The target is a PqqD family protein from Emticicia: MYAINENRILLTELGDEGILFDLQTNDYVSLNETLFKIMKGIEQGNNIDAIIEQLCNEFQVSEADCRADVNLALTELEAKTYIVKCVS

Starting nanobody (numbered sequentially, not by an antibody scheme): QVQLVESGGGSVQAGGSLRLSCAASGKTSNILLMGWFRQAPGKEREGVAALLTKDLKTYYADSVKGRFTVSLDNAKNTVYLQMNSLKPEDTALYYCAALALTSDERTTDNVQLYWGQGTQVTVSA

Co-folded model of the target and the binder:
Amino acid sequence: MYAINENRILLTELGDEGILFDLQTNDYVSLNETLFKIMKGIEQGNNIDAIIEQLCNEFQVSEADCRADVNLALTELEAKTYIVKCVS
Amino acid sequence: QVQLVESGGGSVQAGGSLRLSCAASGKTSNILLMGWFRQAPGKEREGVAALLTKDLKTYYADSVKGRFTVSLDNAKNTVYLQMNSLKPEDTALYYCAALALTSDERTTDNVQLYWGQGTQVTVSA
């Protein structure tokens, strides 16, 4: 389970996409539709399986491909400290 | 197409208070976020406090939580930073910033960060 690192970033939506404002670098990162939905799901407290199910349904991709893409995104977001693991 | 004008800086003794203002003009309906950033001599610029204009959600740096409050007057398109219990470590040039759309198309390709000129805050021991 992950949570947004609220000490580091702000999220705001822009259409189907989003903006991540990094309070440490004082700059923003554009989030495409897929990445923004992952981040919003985490912000809303959804588990990763629920996020994958939503994305698979919306983009009509296989569960296996979607899960691989989501896990890669989570690894990169955690490496940048934009998300953190929760104790569950 | 957004202009930002800061005011309210100055010198105070430790424990004192100051209130910074940042008035936005131009295409202010396009502003997504307004915030305060600071840079002390010999240090990198850091975010202090920010506010999302859509839902008024706020964020604060750990070093200022409980002491500083960011707020927005929508009617005046002005963001404030109330700074209480000031410490010498708060001495810095304080910048207002706004993240805003550059066109009517609401996409991440049409976003720009705008900065004010800065206002000096000096806190003496």

All structures and binding outcomes here were predicted by a model, not measured.

The first mutant was L56G/R106Y/Q112R. In CDR3, R106 had rested against target L14, while binder L56 and Q112 had no stable contacts. I'd call the trio neutral for predicted binding, so the starting design remained the incumbent. Y106 still met target L14, suggesting that this contact did not need a positive charge.

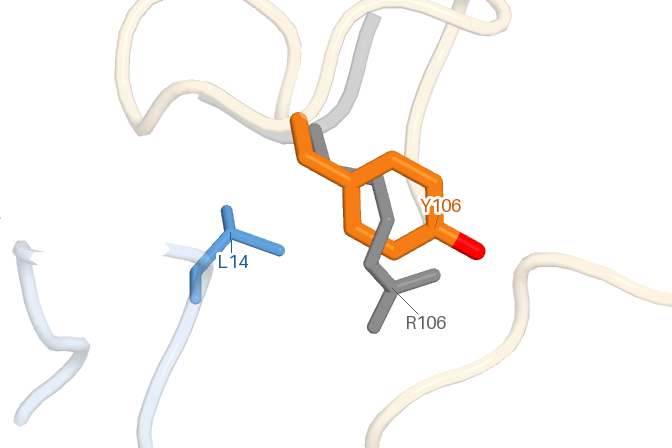
R106Y beside target L14, with the old side chain gray, the new one orange and target residues blue. In every panel, a dashed line is a polar contact in that particular model; the text follows the consensus of the predictions, so the two can differ.

Next came T108P/Q112S/L113D in CDR3. T108 had touched target L14, I19 and S30 and hydrogen-bonded to E17; binder L113 had covered target F21, and Q112 was free. The set probably impaired binding and was dropped. No reliable pose emerged, though proline may have distorted the loop, and aspartate is a poor partner for an aromatic face.

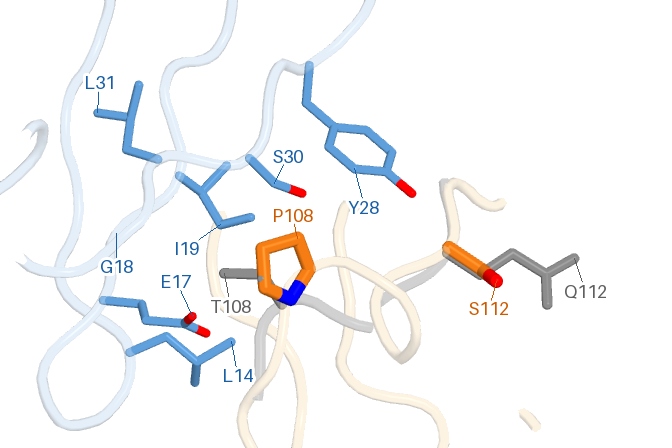
T108P/Q112S laid onto the incumbent's pose, near target L14, E17, I19 and S30.

K54D/T108F replaced the same threonine, along with a CDR2 lysine that had formed a salt bridge to target E13. With both included, the binder was expected to outbind the incumbent, and they were carried forward. D54 had no steady partner, while F108 lay across target Y28, V29 and S30. Burying the ring plausibly helped, but this mutant did not separate the two substitutions.

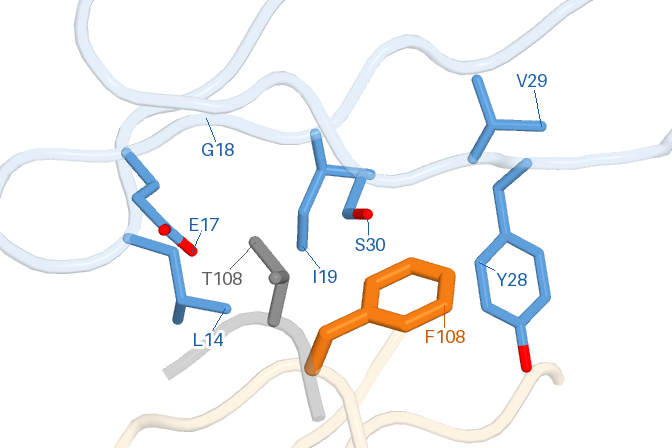
T108F with target residues including Y28, V29 and S30.

L52V/F108L changed that ring and a CDR2 leucine that had touched target T12. The result was modelled as a looser binder than the incumbent and set aside. V52 met target L10, and L108 shifted to target L14, E17 and I19, keeping S30. Losing the ring's contact with target Y28 and V29 was one possible cost.

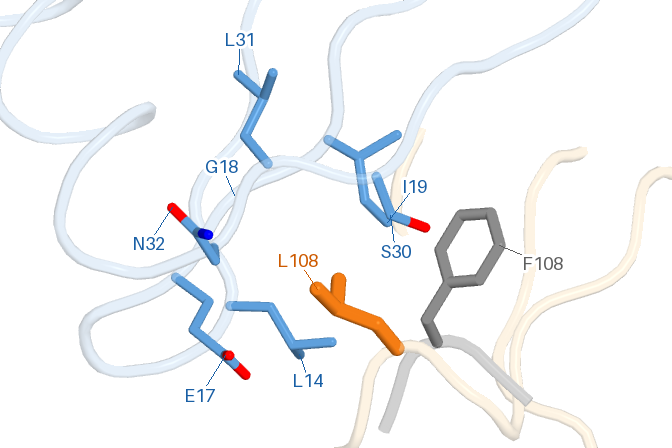
F108L near target L14, E17, I19 and S30.

L113Y enlarged a leucine that sat against target F21 and Y28. With it in place, the binder was predicted to underperform the incumbent. Y113 kept only target Y28, and binder F37 also lost target F21. The bulkier, more polar ring apparently disturbed this hydrophobic cluster, and leucine stayed.

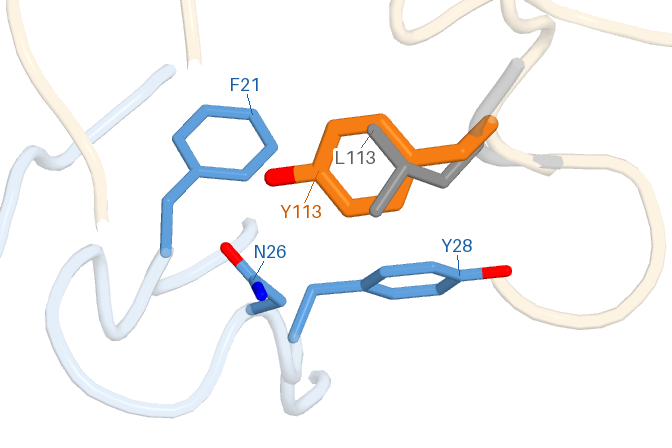
L113Y with target F21, N26 and Y28.

R106S shortened the arginine lying on target L14. I'd call it neutral for computed binding, and it was not kept. Even serine reached target L14, as binder V111 now did too. Together with the earlier tyrosine, this suggested a tolerant position.

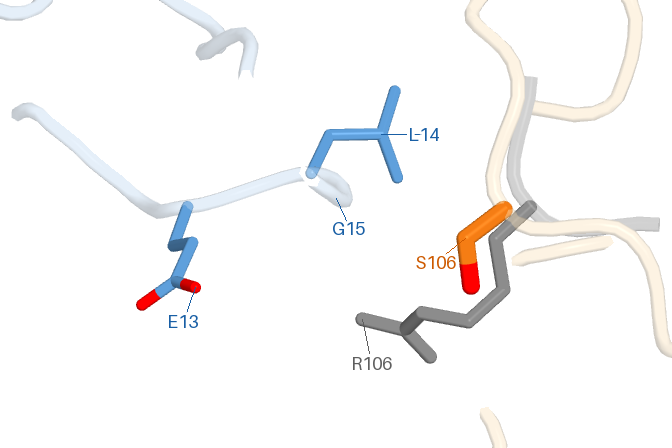
R106S beside target E13, L14 and G15.

Y59L/L99S/R106Y altered three contacts. In CDR2, Y59 had touched target E6, N7, L10 and L23, hydrogen-bonding to the backbone of the first two; L99 had met target I19 and Y28, and R106 target L14. The combination probably weakened binding and was discarded. L59 packed without those hydrogen bonds, S99 hydrogen-bonded to target Y28 but lost I19, and Y106 kept target L14. Either loss could have mattered.

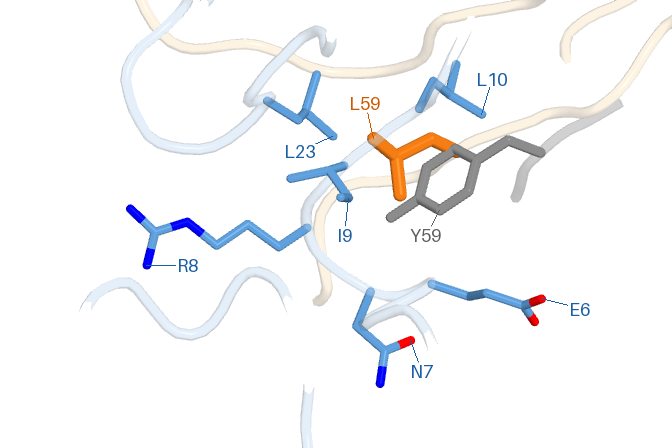
Y59L against target residues E6 to L10 and L23.

L52V was then tried alone, trimming the leucine on target T12. As long as it was included, the binder was expected to outbind the incumbent, so it was adopted. V52 reached both target L10 and T12, perhaps fitting that strand more snugly. By comparison, F108L looked like the liability in the earlier pair.

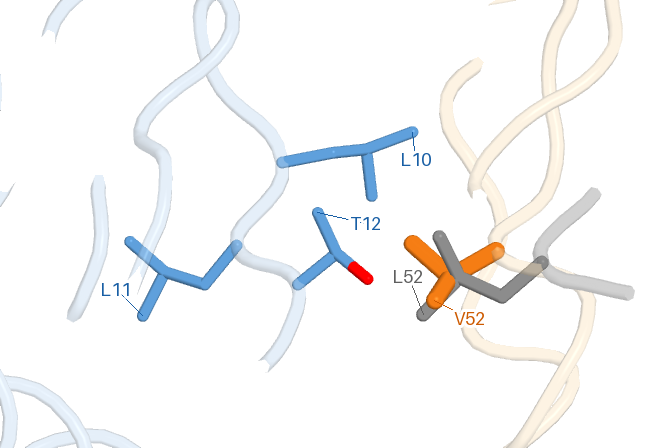
L52V beside target L10, L11 and T12.

L51I/V52L/Y59T reworked CDR2. L51 had only grazed target L10, V52 had met target L10 and T12, and Y59 now lay on target N7, R8, L10 and L23. This mutant was predicted to be a tighter binder and became the incumbent. I51 stayed peripheral, and the restored L52 held both of valine's contacts. T59 hydrogen-bonded to the backbone of target E6 and R8 while touching L10 and L23. Its hydroxyl and methyl seemed suited to that mixed surface, though the gain belonged to all three substitutions together.

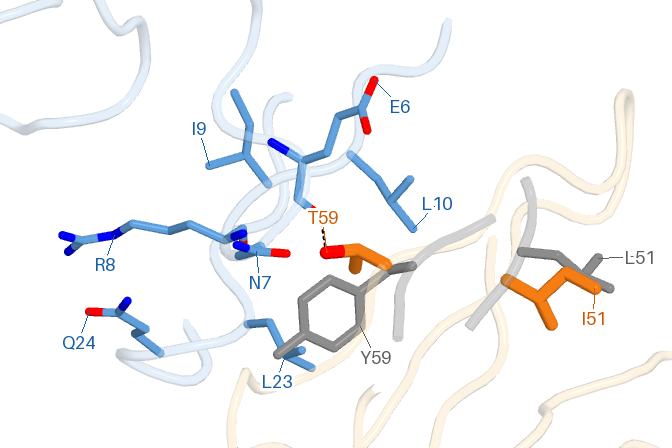
Y59T and L51I near target E6, R8, L10 and L23.

F108K put a charge where the ring had covered target Y28, V29 and S30. With lysine there, the modelled binder underperformed the incumbent, and F108 stayed. K108 lay against target E17, S30 and L31, with a backbone hydrogen bond to S30. These contacts apparently could not make up for leaving target Y28 and V29.

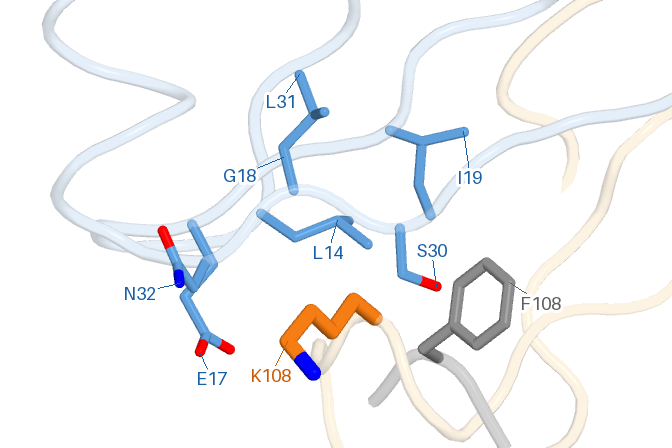
F108K near target E17, S30 and L31.

T59I/F108V/V111M replaced the backbone-binding threonine, the same ring, and a CDR3 valine on target I19 and Y28. I'd call it a loser for predicted binding, and none of it was kept. M111 preserved valine's contacts, including a backbone hydrogen bond to target Y28. I59 packed broadly but had no hydroxyl, and V108 missed target Y28 and V29, making those two the likelier causes.

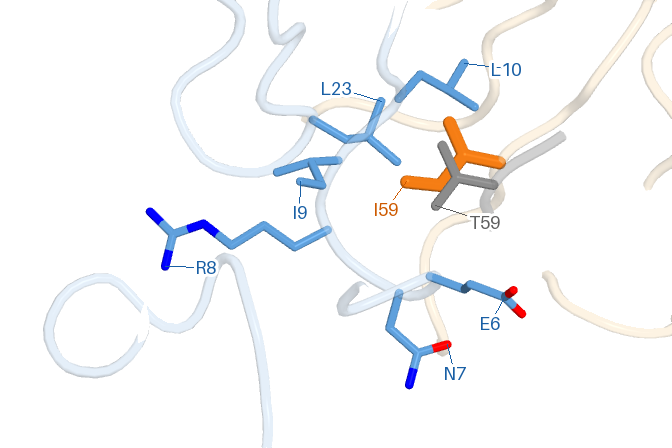
T59I with target residues E6 to L10 and L23.

L52W enlarged the leucine resting on target L10 and T12. It probably impaired binding severely and was rejected. W52 kept both contacts and added packing and a hydrogen bond to the backbone of target L11. However, binder K57 lost target L10, and T59 lost its bond to target R8, so the indole may have pushed its neighbors out of position.

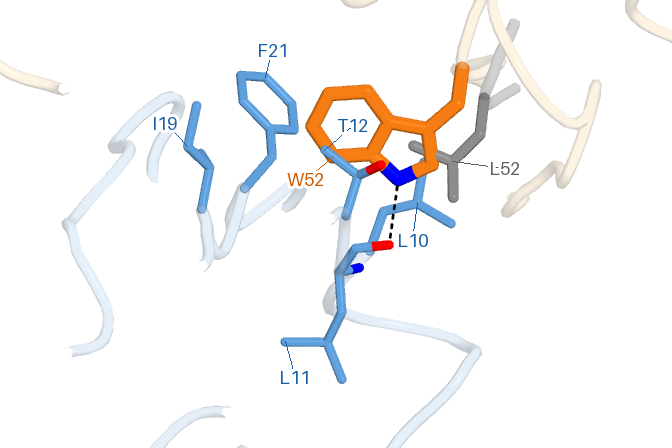
L52W near target L10, L11, T12, I19 and F21.

L52Y offered target L10 and T12 a different aromatic in place of leucine. A binder carrying it was expected to fall far short of the incumbent, so L52 remained. There was no trustworthy pose to interpret, but crowding would be consistent with the tryptophan result.

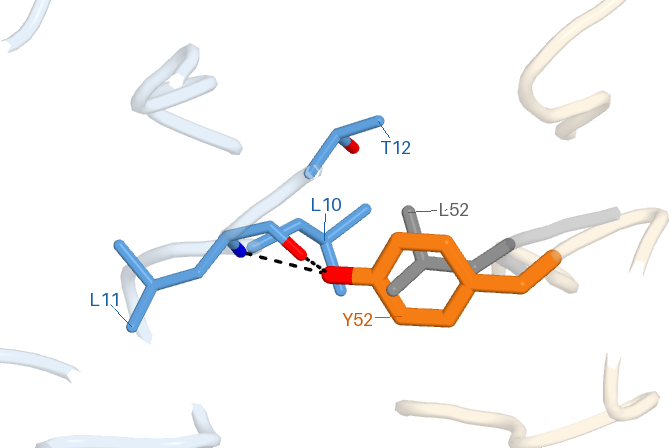
L52Y with target L10, L11 and T12.

D54L/K57S/T59K came next. D54 had barely reached target T12, K57 had leaned on target L10 and E43, and T59 had held the target backbone at E6 and R8. The computed result was a looser binder, which was dropped. L54 met target E13, S57 only brushed target L10, and K59 formed a salt bridge to target E43 and a hydrogen bond to the I9 backbone. The new bonds presumably did not repay what was lost.

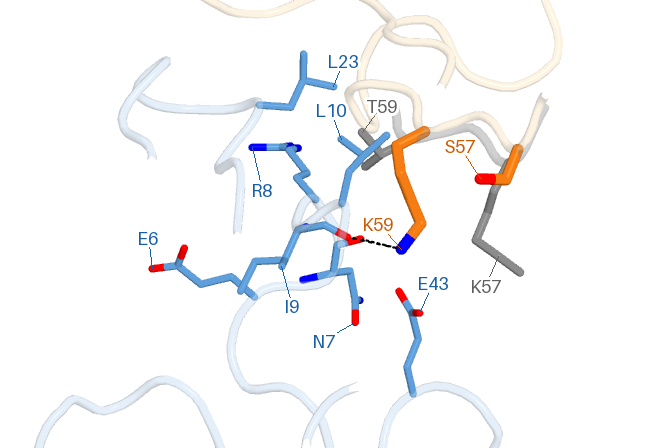
T59K and K57S near target I9, L10 and E43.

L52R/F108H/V111T made three hydrophobic residues polar: L52 on target L10 and T12, F108 on target Y28 to S30, and V111 on target I19 and Y28. With these in place, the binder was predicted to underperform the incumbent by a wide margin and was rejected. R52 bonded to target E43 and the L11 backbone, H108 touched target I19, Y28 and S30, and T111 added a hydrogen bond to target Y28. Burying polar groups may have been costly, and T59 again lost its bond to target R8.

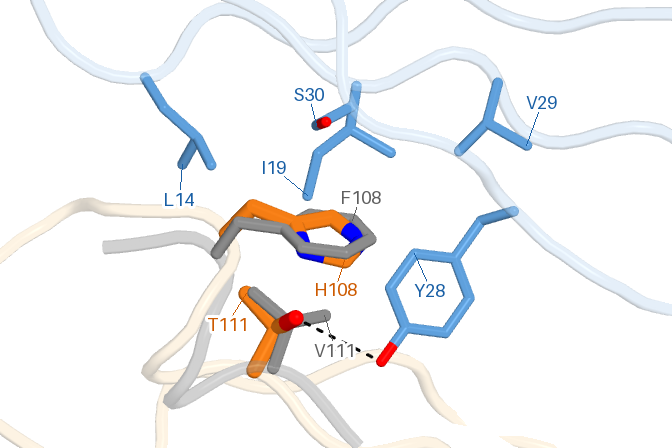
F108H and V111T near target I19, Y28, V29 and S30.

T59I/F108D exchanged the hydroxyl bonded to target E6 and R8 and the ring on target Y28 to S30. I'd call the pair a loser for modelled binding, and the incumbent stood. I59 again packed without hydrogen bonds. D108 bonded to target S30 but sat near target E17, where like charges probably repelled.

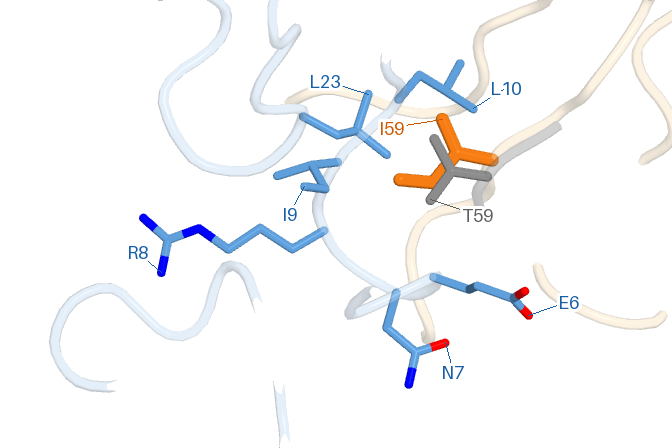
T59I beside target E6, N7, R8, I9, L10 and L23.

T59Y restored the original tyrosine where threonine had bridged the target's E6 and R8 backbone and its L10 and L23 side chains. It probably weakened binding greatly and was not kept. Y59 touched only target L10, which binder L52 and K57 both lost. This single substitution supported T59 as an important part of the earlier CDR2 gain.

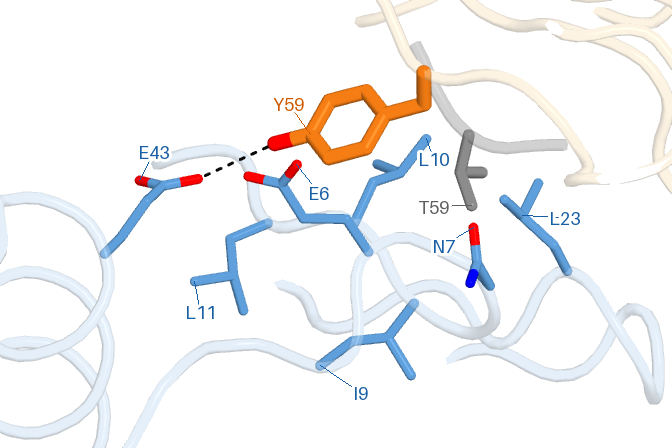
T59Y near target E6, N7, L10, L23 and E43.

The best design carried L51I/K54D/Y59T/T108F. It was predicted to bind far better than the start, with moderate confidence in its interface.

Final sequence: QVQLVESGGGSVQAGGSLRLSCAASGKTSNILLMGWFRQAPGKEREGVAAILTDDLKTTYADSVKGRFTVSLDNAKNTVYLQMNSLKPEDTALYYCAALALTSDERTFDNVQLYWGQGTQVTVSA

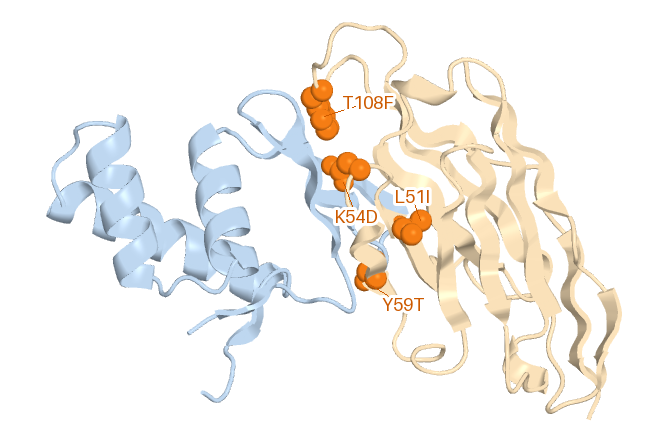
The final complex, with the target pale blue, the binder pale orange and side chains that differ from the start as orange spheres.

Against this target, the predictions favored two anchors. In CDR2, they preferred threonine at 59, bonding to the target's E6 and R8 backbone while touching L10 and L23, supported by leucine or valine at 52 on target L10 and T12. In CDR3, they preferred phenylalanine at 108 across target Y28, V29 and S30. Binder L99 and V111 added hydrophobic contact with target Y28, and binder L33 and F37 covered target F21. Position 106 was tolerant, while L51I and K54D were never tested alone.

The predictions argued against aromatics at 52, tyrosine at 113, and lysine or leucine at 108. Arginine at 52, other replacements at 108 and isoleucine or lysine at 59 also fared poorly, though only in combinations. New salt bridges or hydrogen bonds did not rescue mutants that disturbed either anchor.